Scientist: The target is a bacterial PadR family transcriptional regulator.

Target sequence: MGISMSGSLDLLQGTLDLLVLKGLSWGPMHGYAVATLIRERSGEEFLVEEGALYPALHRLERRGWVESEWGLSENNRKAKFYRLTGKGRSQLRSEVSLWERYVSAVGKVLHPAER

Starting minibinder: MKEEEALEILKEYKELQNEAYEEAKKRRELIEAAKEQGLLSEEEADDKRQEGFEMYAEVADAAEEQFEERMEKLEEEQ

Predicted structure:
Amino acid sequence: MGISMSGSLDLLQGTLDLLVLKGLSWGPMHGYAVATLIRERSGEEFLVEEGALYPALHRLERRGWVESEWGLSENNRKAKFYRLTGKGRSQLRSEVSLWERYVSAVGKVLHPAER
Amino acid sequence: MKEEEALEILKEYKELQNEAYEEAKKRRELIEAAKEQGLLSEEEADDKRQEGFEMYAEVADAAEEQFEERMEKLEEEQ
């Protein structure tokens, strides 16, 4: 299922795209850094491998939300760096809003005793 | 003929992408196995994971670039 390696949670494709956009909102970074950020911020729940990550980055790039450039990492090693475009920042805001509505709606169904 | 050549180019592109994915999977498995056996420190494994991500990206990009170049050449020749 999607982007799981072992006992971790599975991510739906659309959710991975949202997390990638959010990660890049903090600044340009290479792919491994994006995967690491998602893993660390999720409390080790989301283990994102290159086979899921790079298709996500390509989708976002085709939509004009992300752009990329080859450069050098701090280890003087060739790395592909990604950054959020202006359209990507707008899209991120929309996706976060939609996600919050989704989570709220699901919560109402799951917790009908809430006051 | 032109359509058959285009389908062949697409098939080869998909094969290259699948090979890149499979090689990346093998690299990850070897890195994690070595880490689990104590043959790599956490720092060494992390360095190799980063290297593996970039190797995958480079191969995948090259395959896509080759695909686009071959398709353009086919259009120009016909």

All structures and effects on binding are computed estimates, untested by experiment.

The first step puts Arg28Glu in the binder's first helix and Glu58Asp in its second. What happens?

Colleague: The pair roughly ties with the starting design in silico. Arg28's salt bridges to target Glu49 and Glu50 give way to like charges, perhaps offset by a hydrogen bond to that Glu50's backbone. The shorter Asp58 still reaches target Trp70 and Lys78. The start remains the template.

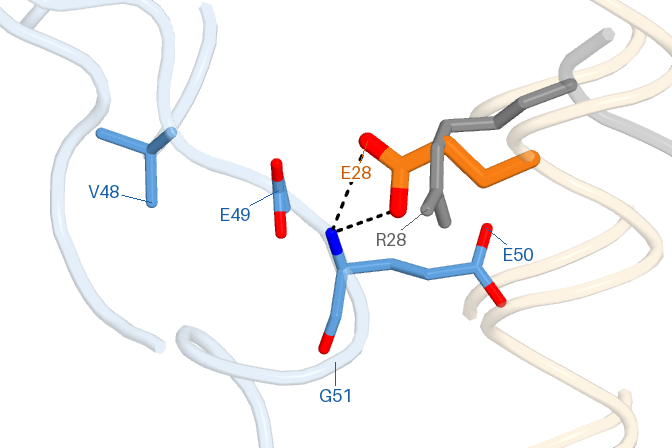
Arg28Glu beside target Glu49 and Glu50, with the old side chain gray, the new one orange and target residues blue. Dashes in these pictures mark polar contacts in a single prediction; the text goes by what most predictions agree on, which may be fewer bonds.

Scientist: What about Phe53Leu and Tyr56Asn, both in the second helix?

Colleague: They underperform badly in silico, with no reliable placement on the target. Phe53 was nestled among target Gly31, Tyr32, Ala35, Glu49, Glu50 and Leu53, while Tyr56 lay against target Glu50 and Tyr54. Losing either ring could be responsible.

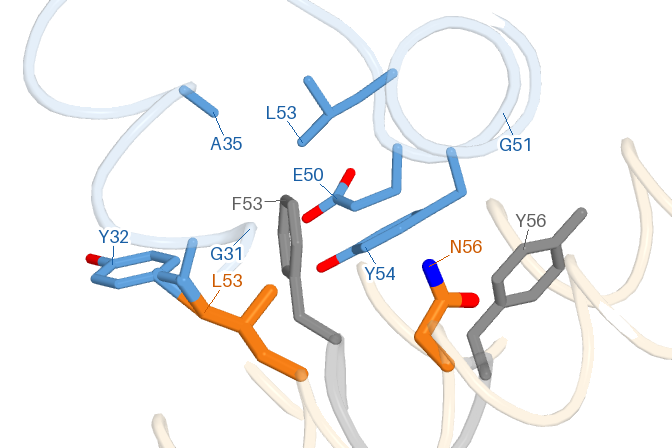
Phe53Leu and Tyr56Asn near target Tyr32, Leu53 and Tyr54.

Scientist: And Arg28His, Glu54Lys and Asp61Pro?

Colleague: This variant also falls far behind, and its position is uncertain. Glu54 hydrogen-bonded to the backbone of target Lys80, and Asp61 paired with that lysine's charge. Both acids go, along with Arg28, and proline may distort the second helix.

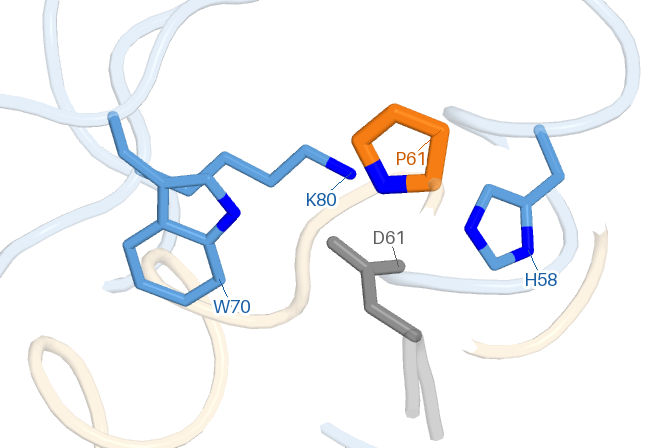
Asp61Pro, overlaid on the template's pose, near target Trp70 and Lys80.

Scientist: How does Phe53Ala do alone?

Colleague: It underperforms severely in silico, leaving no convincing complex. A methyl group cannot fill the ring's space between target Tyr32, Ala35 and Leu53, which suggests Phe53 is an anchor.

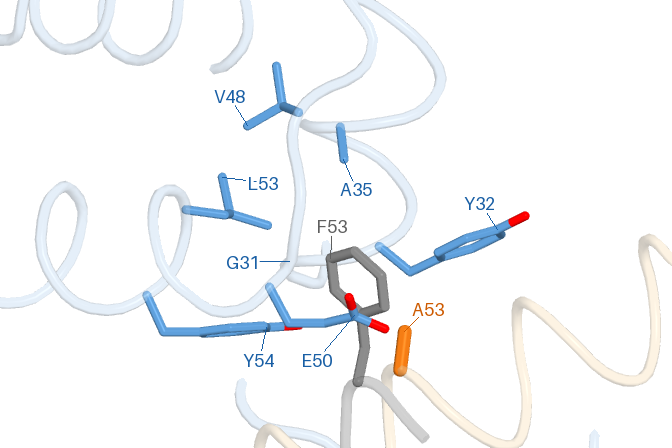
Phe53Ala among target Tyr32, Ala35 and Leu53.

Scientist: Suppose we combine Arg28Phe with Arg49Gln and Glu64Ile in the second helix.

Colleague: That underperforms, without a dependable pose. Arg28's salt bridges are sacrificed, as is the long Arg49 side chain that leaned on target Tyr32; Glu64 only grazed target His58. The individual effects cannot be separated.

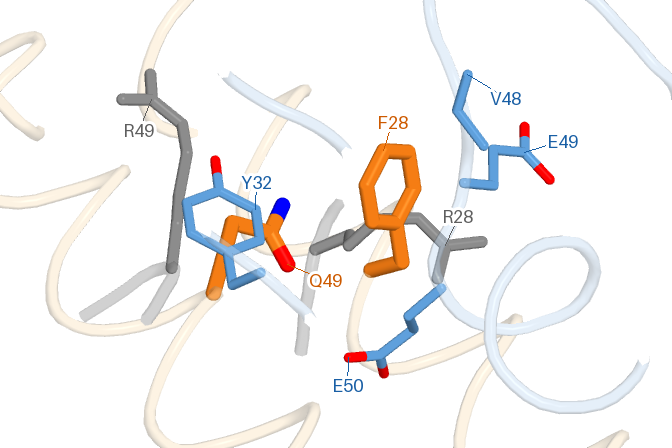
Arg28Phe and Arg49Gln near target Tyr32, Glu49 and Glu50.

Scientist: What does Glu51Asp do in the second helix?

Colleague: It outperforms the template in silico and replaces it. Either acid forms a salt bridge with target Arg77. Binder Phe53 gains a backbone hydrogen bond with target Tyr54 but leaves target Gly31, and binder Tyr21 leaves target Gly51. These shifts don't clearly explain the gain.

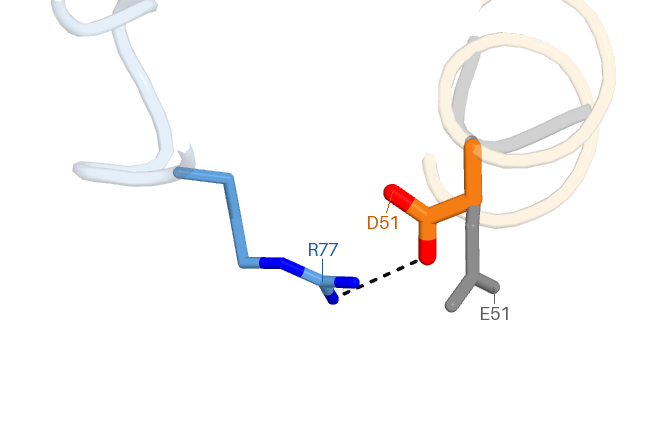
Glu51Asp beside target Arg77.

Scientist: Along the same helix, what about Gln50Glu, Glu54Leu and Ala57Phe?

Colleague: Together they outperform the template, and all three carry forward. Where Ala57 met only target Tyr54, Phe57 reaches target Gly31, Leu53, Tyr54, Leu57 and Tyr82. Leu54 gives up the hydrogen bond to target Lys80's backbone and rests against target His30, Arg77 and Ala79. Binder position 50 switches its hydrogen bond from target His30 to Asn75. Burying more nonpolar surface plausibly helps, though no mutation is isolated.

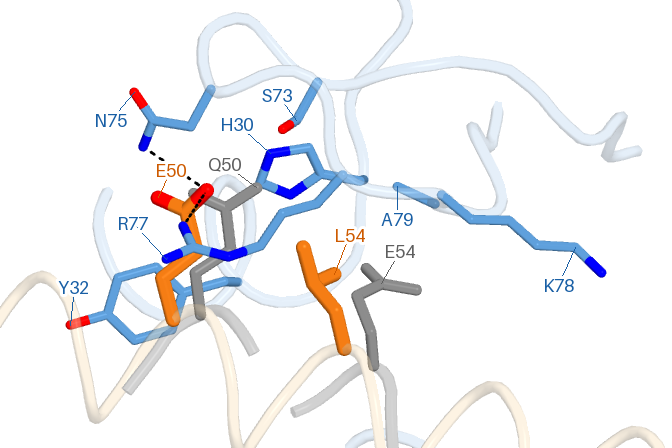
Glu54Leu and Gln50Glu near target His30, Asn75, Arg77 and Ala79.

Scientist: How do Asp46Glu, Asp47Ser and Asp51Pro fare, early in that helix?

Colleague: They underperform heavily in silico, with no trustworthy pose. Asp46 hydrogen-bonded to target Tyr32, whereas Asp47 and Asp51 only brushed target Asn75 and Arg77. Proline may disrupt the helix just ahead of binder Phe53.

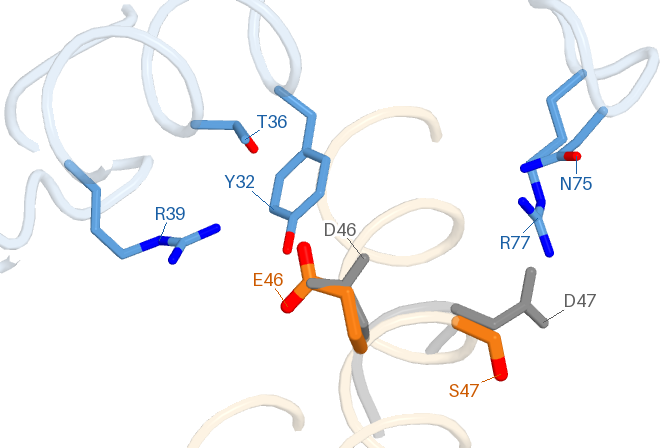
Asp46Glu and Asp47Ser, overlaid on the template's pose, near target Tyr32 and Asn75.

Scientist: And Arg28Gln, Glu50Tyr and Phe53Tyr?

Colleague: The result is far below the template, and the binder docks differently. Gln28 loses the salt bridges. Binder Tyr50 abandons target Tyr32 and Asn75 for Tyr54, Glu61 and Lys80, and binder Tyr53 retains only target Glu50 and Tyr54 as partners. Phe53's snug site may lack room for a hydroxyl, but either other mutation could cause the move.

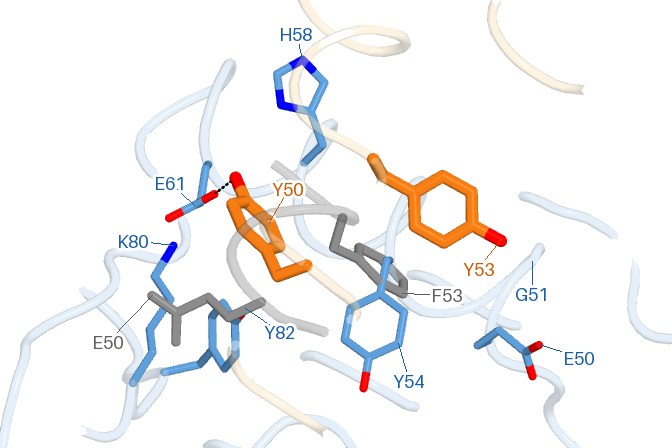
Phe53Tyr and Glu50Tyr near target Tyr54, Glu61 and Lys80, with the old binder overlaid on the new pose.

Scientist: Farther along the second helix, what comes of Ala60Met with Asp61Thr?

Colleague: They match the template in silico, so it stays. Met60 touches target Tyr54, as alanine did. Thr61 rests on target Trp70, giving up Asp61's hydrogen bond to Tyr54 and salt bridge to Lys80. Binder Glu64 picks up a hydrogen bond to that tyrosine.

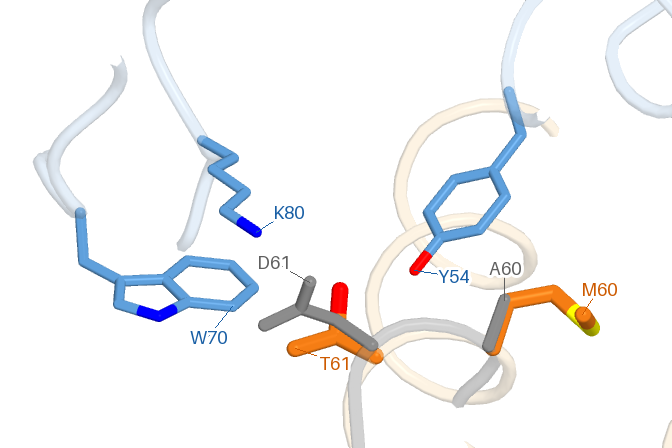
Asp61Thr and Ala60Met near target Tyr54, Trp70 and Lys80.

Scientist: And Asp61Thr by itself?

Colleague: Alone, it underperforms. The same contacts are traded at position 61, and neutral threonine cannot complement target Lys80's charge. The comparison suggests that Met60 compensates in the previous step.

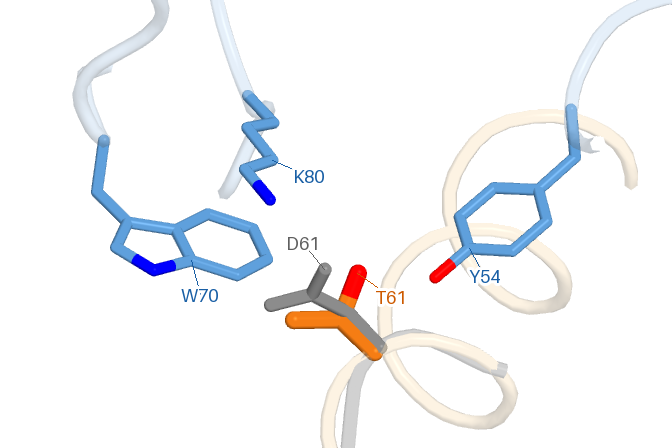
Asp61Thr near target Tyr54, Trp70 and Lys80.

Scientist: What happens with Asp47Gln and Phe53Glu?

Colleague: They underperform by a wide margin in silico, and no clear docking emerges. Asp47 was peripheral, so I suspect Glu53, which replaces the anchoring ring with a negative charge near target Glu49 and Glu50.

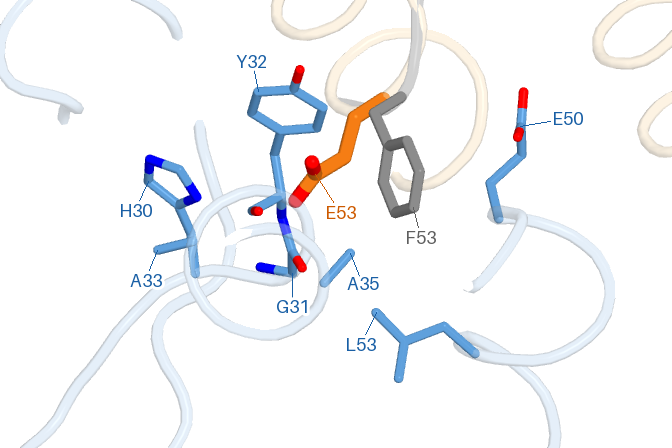
Phe53Glu, overlaid on the template's pose, near target Tyr32, Glu50 and Leu53.

Scientist: How about Asp46His, Arg49Tyr and Glu64Asp?

Colleague: Here the predicted drop is large and the pose unresolved. Asp46 and Arg49 both pressed against target Tyr32, where new rings may fit poorly. Glu64 hydrogen-bonded to target His58, which a shorter acid might miss.

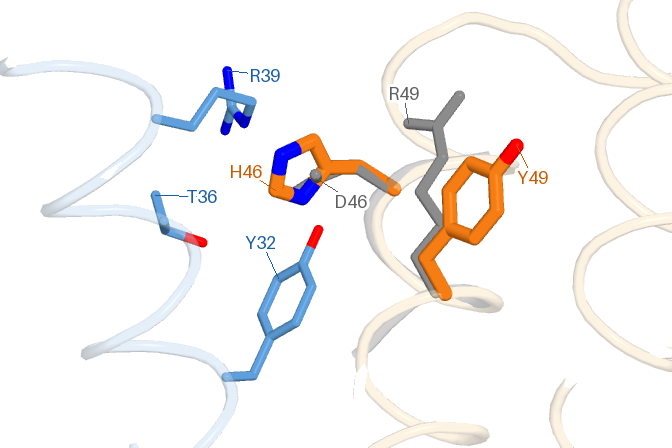
Asp46His and Arg49Tyr, overlaid on the template's pose, near target Tyr32.

Scientist: What if we make Asp46Ile, Glu50Leu and Tyr56Asn?

Colleague: That set greatly underperforms in silico, with no settled placement. Isoleucine and leucine side chains cannot supply the hydrogen bonds to target Tyr32 and Asn75. Asparagine also removes the ring lying over target Glu50, Gly51 and Tyr54.

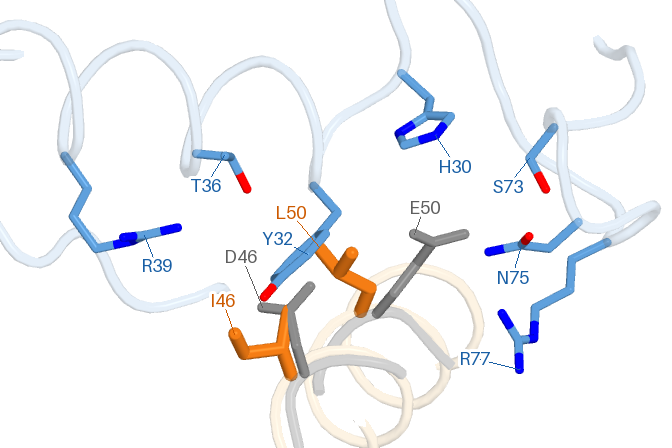
Glu50Leu and Asp46Ile, overlaid on the template's pose, near target Tyr32 and Asn75.

Scientist: What does Tyr56Lys do alone?

Colleague: It trails the template badly and yields no credible pose. Although lysine could in principle pair with target Glu50, the flat aromatic surface against target Gly51 and Tyr54 seems to matter more. That fits both variants containing Tyr56Asn.

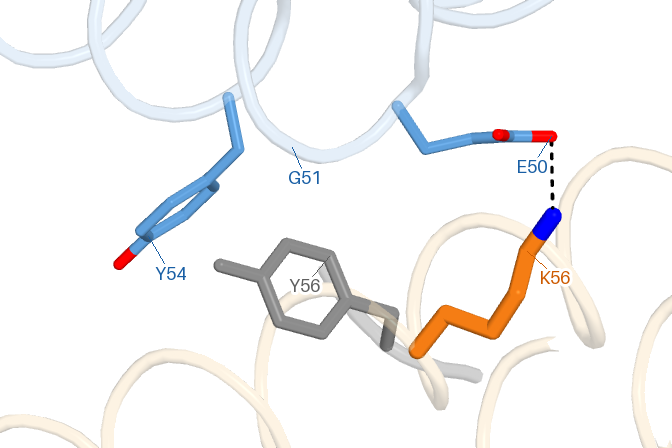
Tyr56Lys near target Glu50, Gly51 and Tyr54.

Scientist: And Tyr21Asp in the first helix, with Ala60Met?

Colleague: This pair outperforms the template in silico and is kept. Asp21 scarcely reaches target Gly51, which Tyr21 rested against. Met60 retains alanine's contact with target Tyr54 and adds a backbone hydrogen bond, while binder Asp61 and Glu64 also engage that tyrosine further. A benefit from methionine agrees with the Asp61Thr comparison, though Asp21 may contribute.

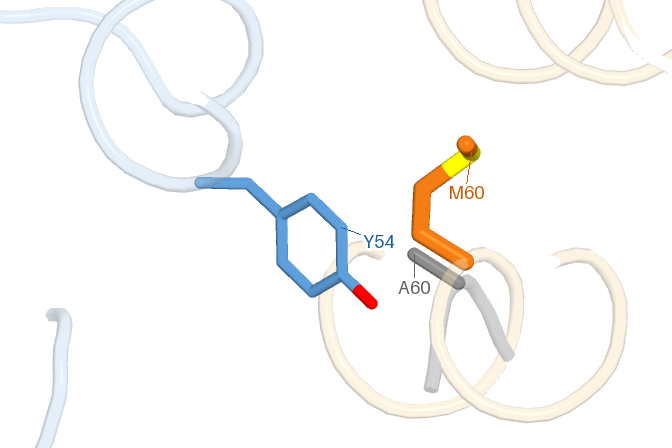
Ala60Met beside target Tyr54.

Scientist: Which design comes out best overall?

Colleague: That last one, carrying Tyr21Asp, Gln50Glu, Glu51Asp, Glu54Leu, Ala57Phe and Ala60Met. It far outperforms the start in silico, with a confidently modeled interface.

Final sequence: MKEEEALEILKEYKELQNEADEEAKKRRELIEAAKEQGLLSEEEADDKREDGFLMYFEVMDAAEEQFEERMEKLEEEQ

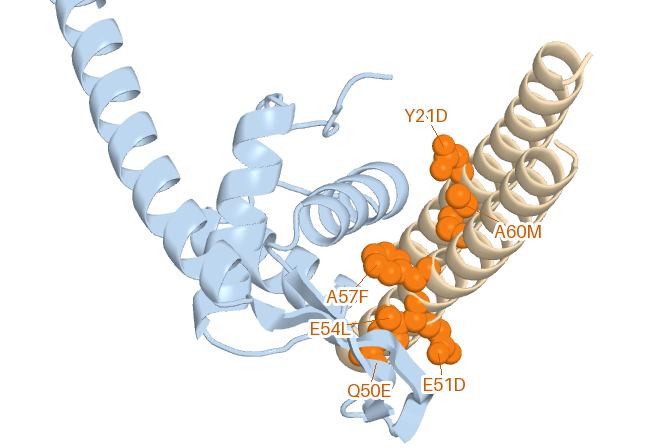
The final complex, with the target pale blue, the binder pale orange and side chains differing from the start as orange spheres.

Scientist: So what does this target want from a binder?

Colleague: The predictions favor an aromatic core on the binder's second helix: Phe53 against target Tyr32, Ala35 and Leu53, Tyr56 over target Gly51 and Tyr54, and Phe57 reaching target Leu57 and Tyr82. Nonpolar Leu54 and Met60 flank it. Single mutations support Phe53 and Tyr56, whereas Leu54, Phe57 and Met60 arrive in combinations.

Around that core, they favor short acids, with Asp51 near target Arg77 and Asp61 pairing with target Lys80. Binder Asp46, Arg49 and Glu50 around target Tyr32, and Glu64 at target His58, look worth keeping on less direct evidence. Arg28 complements the target's acids but appears replaceable. The predictions disfavor losing the ring at binder position 53 or 56, neutralizing Asp61 alone and, probably, putting proline inside the binding helix.